# A nanobody against a TTHB210-like domain

A glutamate, set between a glycine and a proline in a loop, marks one side of the binding site on this TTHB210-like domain-containing protein from Alphaproteobacteria. Much of the remaining site consists of leucines, prolines and a valine. The binder is a nanobody, numbered sequentially rather than by an antibody scheme.

Target sequence: MKKALSLASALLASVSLTAFAGSADKSIVKSPPASPYQQVSKLVPLPDFLPGMGQLFVDPATLPAGPFLAYDHDKKLVSTIYMVPLKDINPDNSFDNLSAPGGNVDHVDVYYNAGHPGVGEPHAHIVMWHIPADKESRVAK

Starting nanobody: QVQLVESGGGLVQVGGSLRLSCVVSGSVDDILLMGWYRQAPGKRREMVADIFDNGVINYAGSVKGRFTISRDNAKKTSYLQMNNVKPEDTGVYYCRLLAYSLYWGQGTQVTVSS

Predicted structure:
Amino acid sequence: MKKALSLASALLASVSLTAFAGSADKSIVKSPPASPYQQVSKLVPLPDFLPGMGQLFVDPATLPAGPFLAYDHDKKLVSTIYMVPLKDINPDNSFDNLSAPGGNVDHVDVYYNAGHPGVGEPHAHIVMWHIPADKESRVAK
Amino acid sequence: QVQLVESGGGLVQVGGSLRLSCVVSGSVDDILLMGWYRQAPGKRREMVADIFDNGVINYAGSVKGRFTISRDNAKKTSYLQMNNVKPEDTGVYYCRLLAYSLYWGQGTQVTVSS
Repeated sequence: MKKALSLASALLASVSLTAFAGSADKSIVKSPPASPYQQVSKLVPLPDFLPGMGQLFVDPATLPAGPFLAYDHDKKLVSTIYMVPLKDINPDNSFDNLSAPGGNVDHVDVYYNAGHPGVGEPHAHIVMWHIPADKESRVAK
Repeated sequence: QVQLVESGGGLVQVGGSLRLSCVVSGSVDDILLMGWYRQAPGKRREMVADIFDNGVINYAGSVKGRFTISRDNAKKTSYLQMNNVKPEDTGVYYCRLLAYSLYWGQGTQVTVSS
């Protein structure tokens, strides 16, 4: 039974950032990124490196949605990730002006996740890759 | 049904102190994060403080050193101790809870008067 349902005002504090596709912010191109980003594995019980995604950092104030910065084994930024709860994709809500702080976006993947520590409800991963698709193997393992 | 009930807001003199409380009622498991945001008239809602279940604490730069967040996991309650308050601290303070979902309280007004 869904006993703990309450007022779902999750979109009142939606992330509103303006960004250019262009030069990456130099404070984030190499891990660890500058404050306010914090290592996700130090906030939630997840491995430090997530195969398929990389090492993740987030500004905790933006949880659950992000943006999350993902780094490869050479500490280079490879993607910007948003985690959008599926319940928030509805006629009353929009996710406008999502920034890509890593600069140029080569391509975008969108896929389902049933939930994990940090974002427990079903959500979409929106992955803005800053590298070509054939280089995604840099975070595969 | 999960509800967040804020208390402790009101009128406080510049330089004074105020303590806000947020009690979670209803069934909720695995509270990851409890926190406080605020919104002044005509401004965006901004983070004030967050505390994670593992003890990690974050503060906005504008309140660091003046405000202290704490939580009592057994009572499912967070506290915001506001010391040395400034006129810029005036606003509606919202409790924030991240567990399975993100939950918000309805807010409590804090007014700092000179």

All structures here are computed, and every outcome comes from comparing modelled interfaces rather than from measurement. Each variant is built on the baseline, the best design so far, and judged against it. Substitutions always refer to nanobody residues.

## The CDR loops and their contacts

Ser101 to Phe with Tyr103 to Leu, both in CDR3, yields a much looser predicted binder. Ser101 hydrogen-bonds to the target's Glu121, while Tyr103 makes no steady contact. Phenylalanine lacks the hydroxyl for that bond, which may matter, but the variant cannot be placed reliably on the target, so its contacts are unknown.

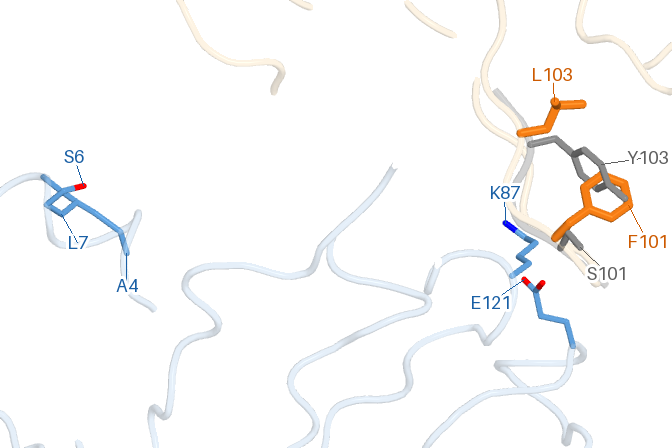
Ser101 to Phe and Tyr103 to Leu are shown with target residues including Lys87 and Glu121, with old side chains gray, new ones orange and the target's residues blue. In every panel, a dashed line is a polar contact in that particular model; the text counts only contacts that most of the models share.

With Leu32 to His, Val56 to Gln and Leu102 to Ala, the predicted grip loosens sharply. The original residues, one from each CDR, rest against the target's Val44, Leu43 and Pro64, respectively. Making two more polar and shortening the third plausibly weakens hydrophobic packing across the site, though no dependable pose emerges to confirm it.

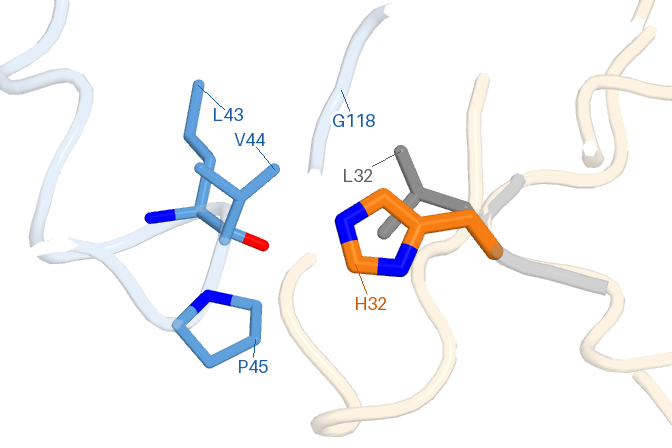
Leu32 to His is laid onto the baseline pose near the target's Leu43, Val44, Pro45 and Gly118.

With Ser27 to Leu and Phe52 to Val, the modelled hold is far weaker. Ser27 in CDR1 has no regular partner, whereas the ring of Phe52 in CDR2 lies against the target's Leu43, Pro60 and Leu63. Valine is probably too short to span that patch, but the variant's position is uncertain.

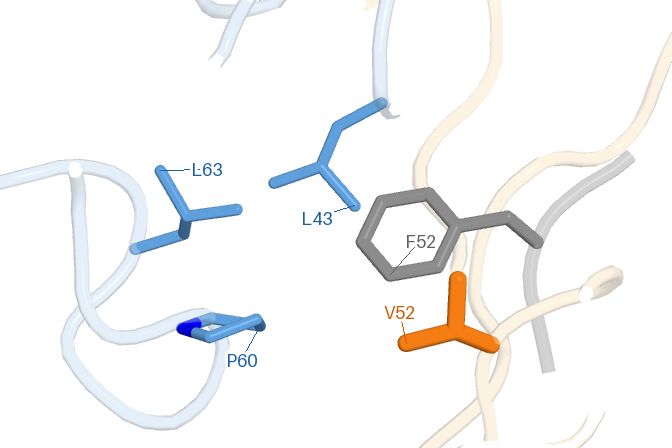
Phe52 to Val is shown with the target's Leu43, Pro60 and Leu63.

The variant combining Phe52 to Val, Arg96 to Pro and Tyr103 to Trp is predicted to bind much less tightly. Besides losing the same ring, it replaces CDR3's Arg96, which hydrogen-bonds to the target backbone at Pro60, Ala61 and Leu63. Proline could also distort the base of CDR3. With no settled pose, these effects cannot be separated.

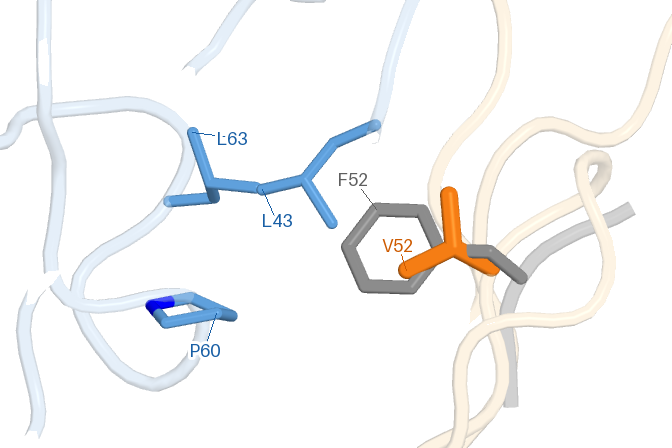
Phe52 to Val is overlaid on the baseline pose beside the target's Leu43, Pro60 and Leu63.

For Asn54 to Leu with Tyr100 to Phe, the computed affinity is higher. Asn54 in CDR2 hydrogen-bonds to the backbone of the target's Lys42; leucine instead nestles against Leu43, Val44 and Pro45, a nonpolar stretch suited to its side chain. In CDR3, Phe100 keeps the tyrosine's packing against the target's Gly120 and Glu121 and its backbone-to-backbone hydrogen bond with Glu121.

The new leucine contacts are a plausible source of the gain, but the pose also shifts, and neither substitution is tested alone. Both enter the baseline.

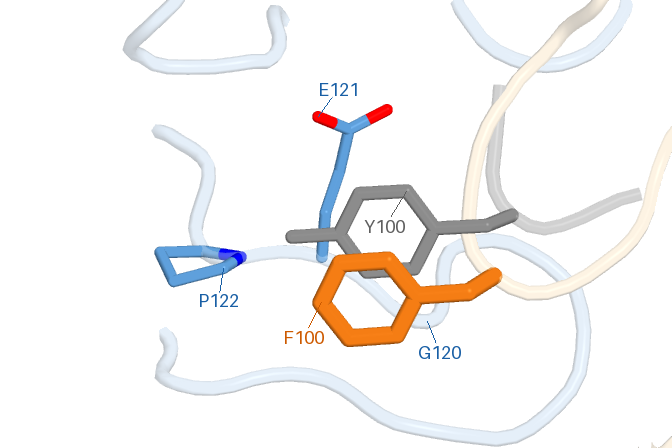
Tyr100 to Phe is shown with the target's Gly120, Glu121 and Pro122.

## Around position 33 in CDR1

Leu33 to Tyr with Leu98 to Val gives a far looser binder in the prediction. Leu33 has no steady target contact, while Leu98 in CDR3 leans on the target's Leu63 and Pro64. Valine may fall short of that surface, or tyrosine may crowd the nanobody's own loops; the pose is too uncertain to tell.

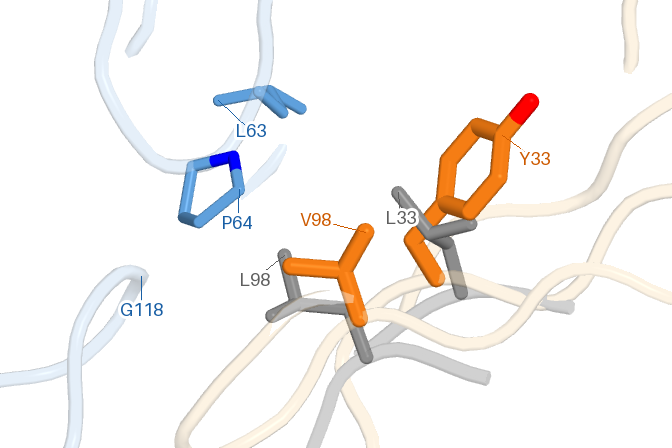
Leu98 to Val and Leu33 to Tyr are shown with the target's Leu63, Pro64 and Gly118.

The expected grip of the variant with Leu33 to His and Asn58 to His slackens greatly. Asn58 in CDR2 hydrogen-bonds to the target's Gln38. Histidine can also form hydrogen bonds, but its bulkier ring presents them at different angles. No credible pose shows what either histidine does.

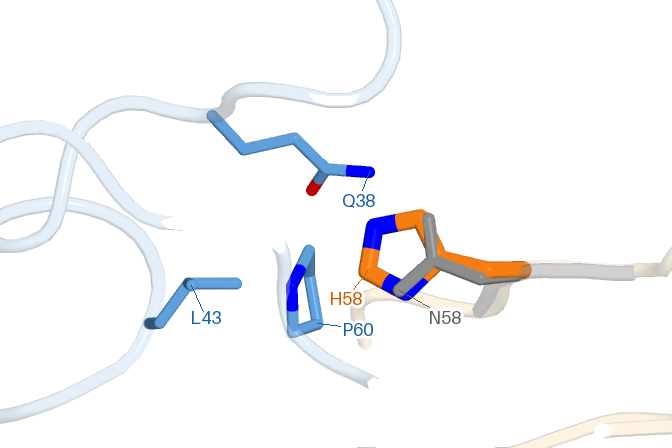
Asn58 to His is laid onto the baseline pose near the target's Gln38, Leu43 and Pro60.

With Leu33 to Asp, Ala99 to Val and Phe100 to Tyr, the predicted hold loosens drastically. Ala99 only grazes the target's Gly120, and tyrosine at 100 already makes the same contacts as phenylalanine in the starting design. The known contacts explain little, and the variant finds no reliable placement. Leu33 might support the loops from within, although it never changes alone.

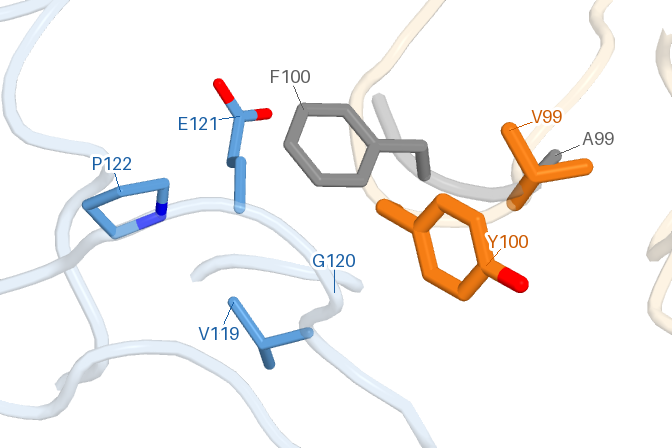
Phe100 to Tyr and Ala99 to Val are overlaid on the baseline pose beside the target's Val119, Gly120, Glu121 and Pro122.

## CDR2 and the tip of CDR3

A variant with Leu54 to Asn, Phe100 to Glu and Ser101 to Gly is modelled as binding far less tightly. It gives up the leucine against the target's Leu43 to Pro45, the ring against Gly120 and Glu121, and the hydroxyl at position 101. Glutamate might also repel the target's Glu121, though this is an inference without a trustworthy pose.

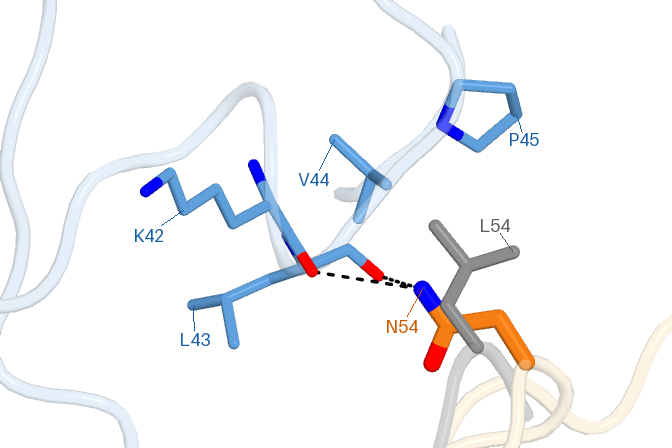
Leu54 to Asn is shown with the target's Lys42, Leu43, Val44 and Pro45.

With Leu54 to Asn, Val56 to Asn and Phe100 to Ser, predicted affinity is much lower, and the arrangement of the complex is unresolved. Leu54 and Val56 both touch the target's Leu43, and Phe100 covers Gly120 and Glu121. Small polar replacements would bury less nonpolar surface in both regions. Asn54 alone is an unlikely explanation, since the starting design docks with it.

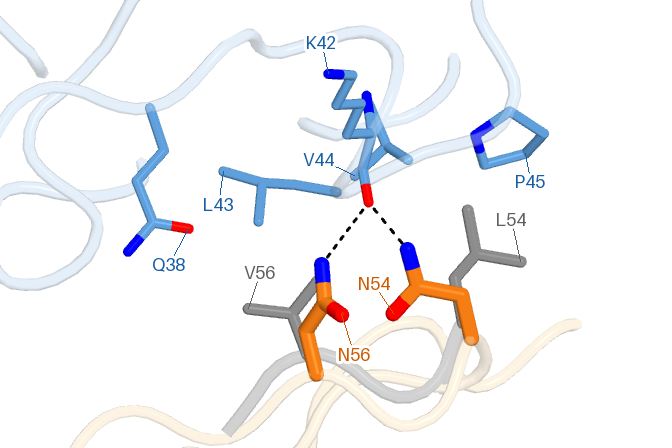
Leu54 to Asn and Val56 to Asn are shown with the target's Gln38 and Lys42 through Pro45.

Asp50 to Asn with Phe52 to Trp, both in CDR2, produces a much looser computed binder with no clear pose. Asp50 merely brushes the target's Pro60, and asparagine removes its charge while keeping its shape. Tryptophan may be too large for the space Phe52 occupies among the target's Leu43, Pro60 and Leu63.

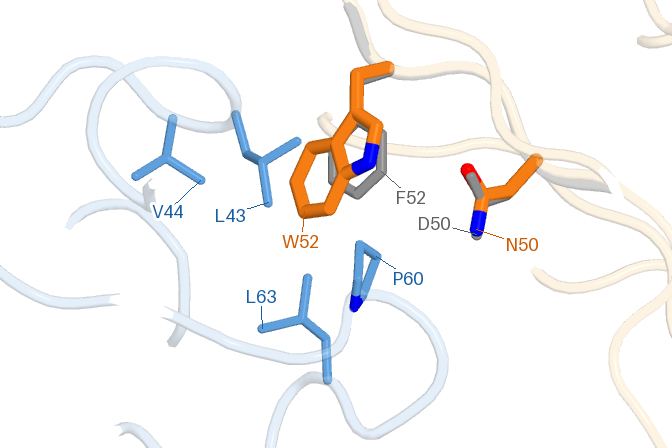
Phe52 to Trp and Asp50 to Asn are laid onto the baseline pose near the target's Leu43, Val44, Pro60 and Leu63.

With Asn58 to Asp and Phe100 to Ile, the predicted grip loosens, though less severely. Where Asn58 bonds to the target's Gln38, aspartate sits close to the target's Asp59, bringing negative charges together. Ile100 makes backbone hydrogen bonds with the target's Gly120 and Glu121 and still touches Gly120, but loses the packing against Glu121. Repulsion, reduced packing or both could account for the decline.

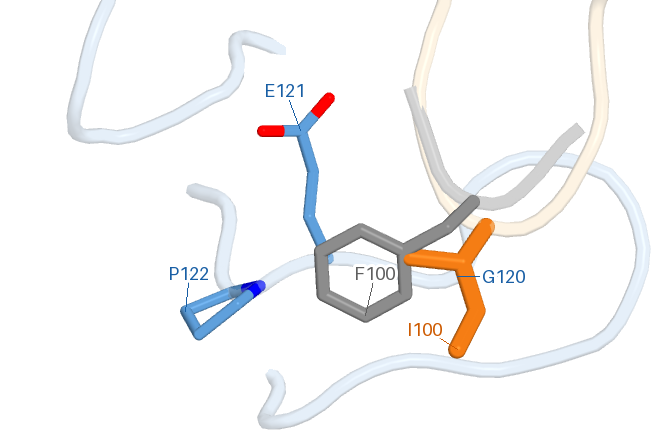
Phe100 to Ile is shown with the target's Gly120, Glu121 and Pro122.

With Phe52 to Tyr, Leu98 to Phe and Phe100 to Glu, the hold is expected to weaken greatly. These changes add a hydroxyl at the target's Leu43, Pro60 and Leu63 patch, bulk beside Leu63 and Pro64, and an acid near Glu121. Each could fit poorly, but no convincing pose identifies the cause.

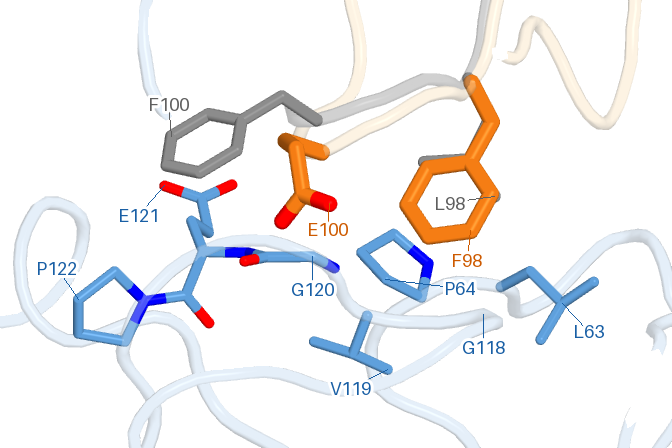
Leu98 to Phe and Phe100 to Glu are overlaid on the baseline pose with the target's Leu63, Pro64 and Gly118 through Pro122.

## Around the target's Gln38, Pro60 and Glu121

The variant with Asn58 to Ser and Ser101 to Lys binds far less tightly in the model. The original residues hydrogen-bond to the target's Gln38 and Glu121, respectively. Lysine might seem a natural partner for glutamate, yet its long side chain may not fit where serine does. The shorter residue at 58 could also contribute, and the pose remains undetermined.

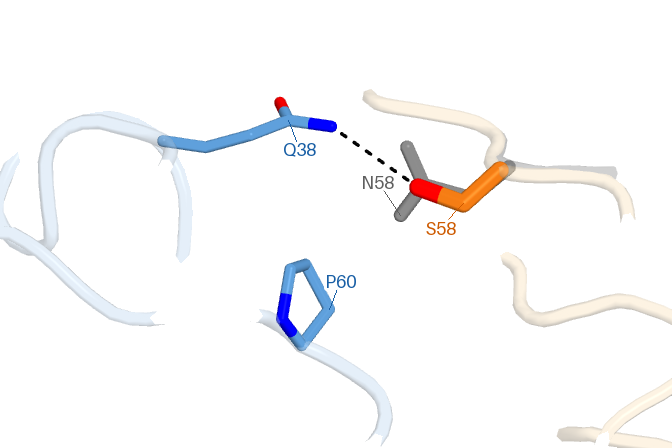
Asn58 to Ser is shown with the target's Gln38 and Pro60.

For Leu32 to Val, Asp50 to Leu and Arg96 to Val, the computed affinity is much higher, and all three join the baseline. Leu50 presses against the target's Pro60, which aspartate only skims, and Asn58 now rests on that proline too. Other contacts fade. Val32 only lightly touches the target's Val44 and Gly118, where leucine sits firmly. Val96 has no steady contact, giving up arginine's bonds to the target backbone at Pro60 and Leu63, and Leu98 loses the target's Leu63.

Removing two charged side chains and covering the proline with leucine may lower the cost of stripping water from this surface. No substitution can be credited individually, but the arginine's hydrogen bonds are evidently dispensable in this combination.

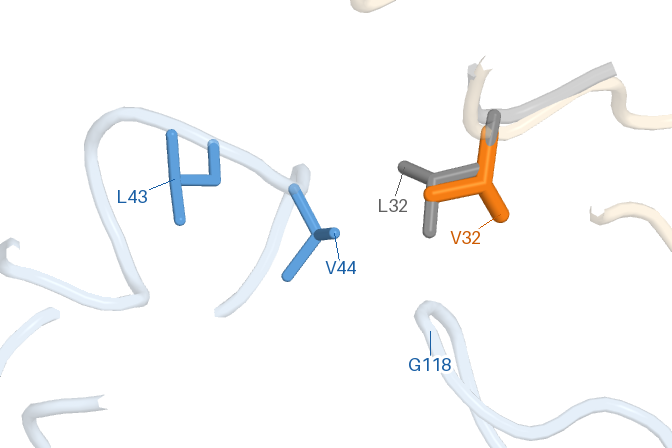
Leu32 to Val is shown with the target's Leu43, Val44 and Gly118.

## What this target wants from a binder

The best design overall carries Val32, Leu50, Leu54, Val96 and Phe100. It is predicted to bind far more tightly than the starting nanobody, with a confidently modelled interface.

Final nanobody: QVQLVESGGGLVQVGGSLRLSCVVSGSVDDIVLMGWYRQAPGKRREMVALIFDLGVINYAGSVKGRFTISRDNAKKTSYLQMNNVKPEDTGVYYCVLLAFSLYWGQGTQVTVSS

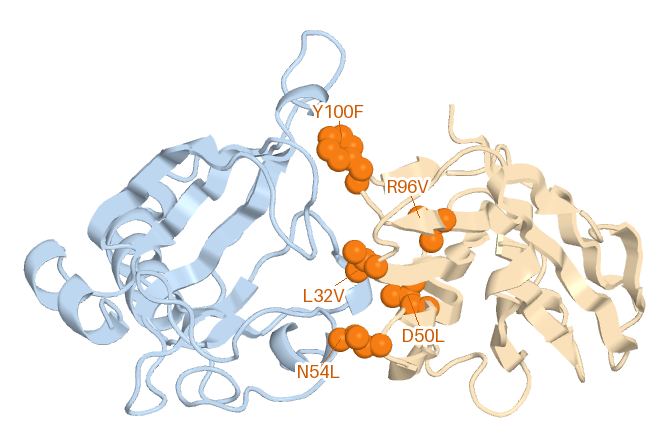
The final complex shows the target in pale blue and the nanobody in pale orange, with side chains that differ from the start as orange spheres.

The predictions favor a largely hydrophobic CDR2. Phe52 spans the target's Leu43, Pro60 and Leu63, with Leu50 and Asn58 against Pro60, Leu54 against Leu43 and Val44, and Val56 against Leu43. From the framework, Met47 rests on the target's Ala61 and Tyr37 hydrogen-bonds to its backbone.

In CDR3, they favor leucines at 98 and 102 against the target's Pro64, an aromatic ring at 100 whose backbone pairs with Glu121, and a small hydrogen-bonding serine at 101. Valines suffice at 32 and 96 when accompanied by Leu50.

The predictions argue against acids near the target's Asp59 or Glu121, polar residues at 56, bulky ones at 101, and replacing Phe52, Leu33 or Leu98. Because every variant combines substitutions, these cautions are inferences, and firmer for the combinations than for any single position.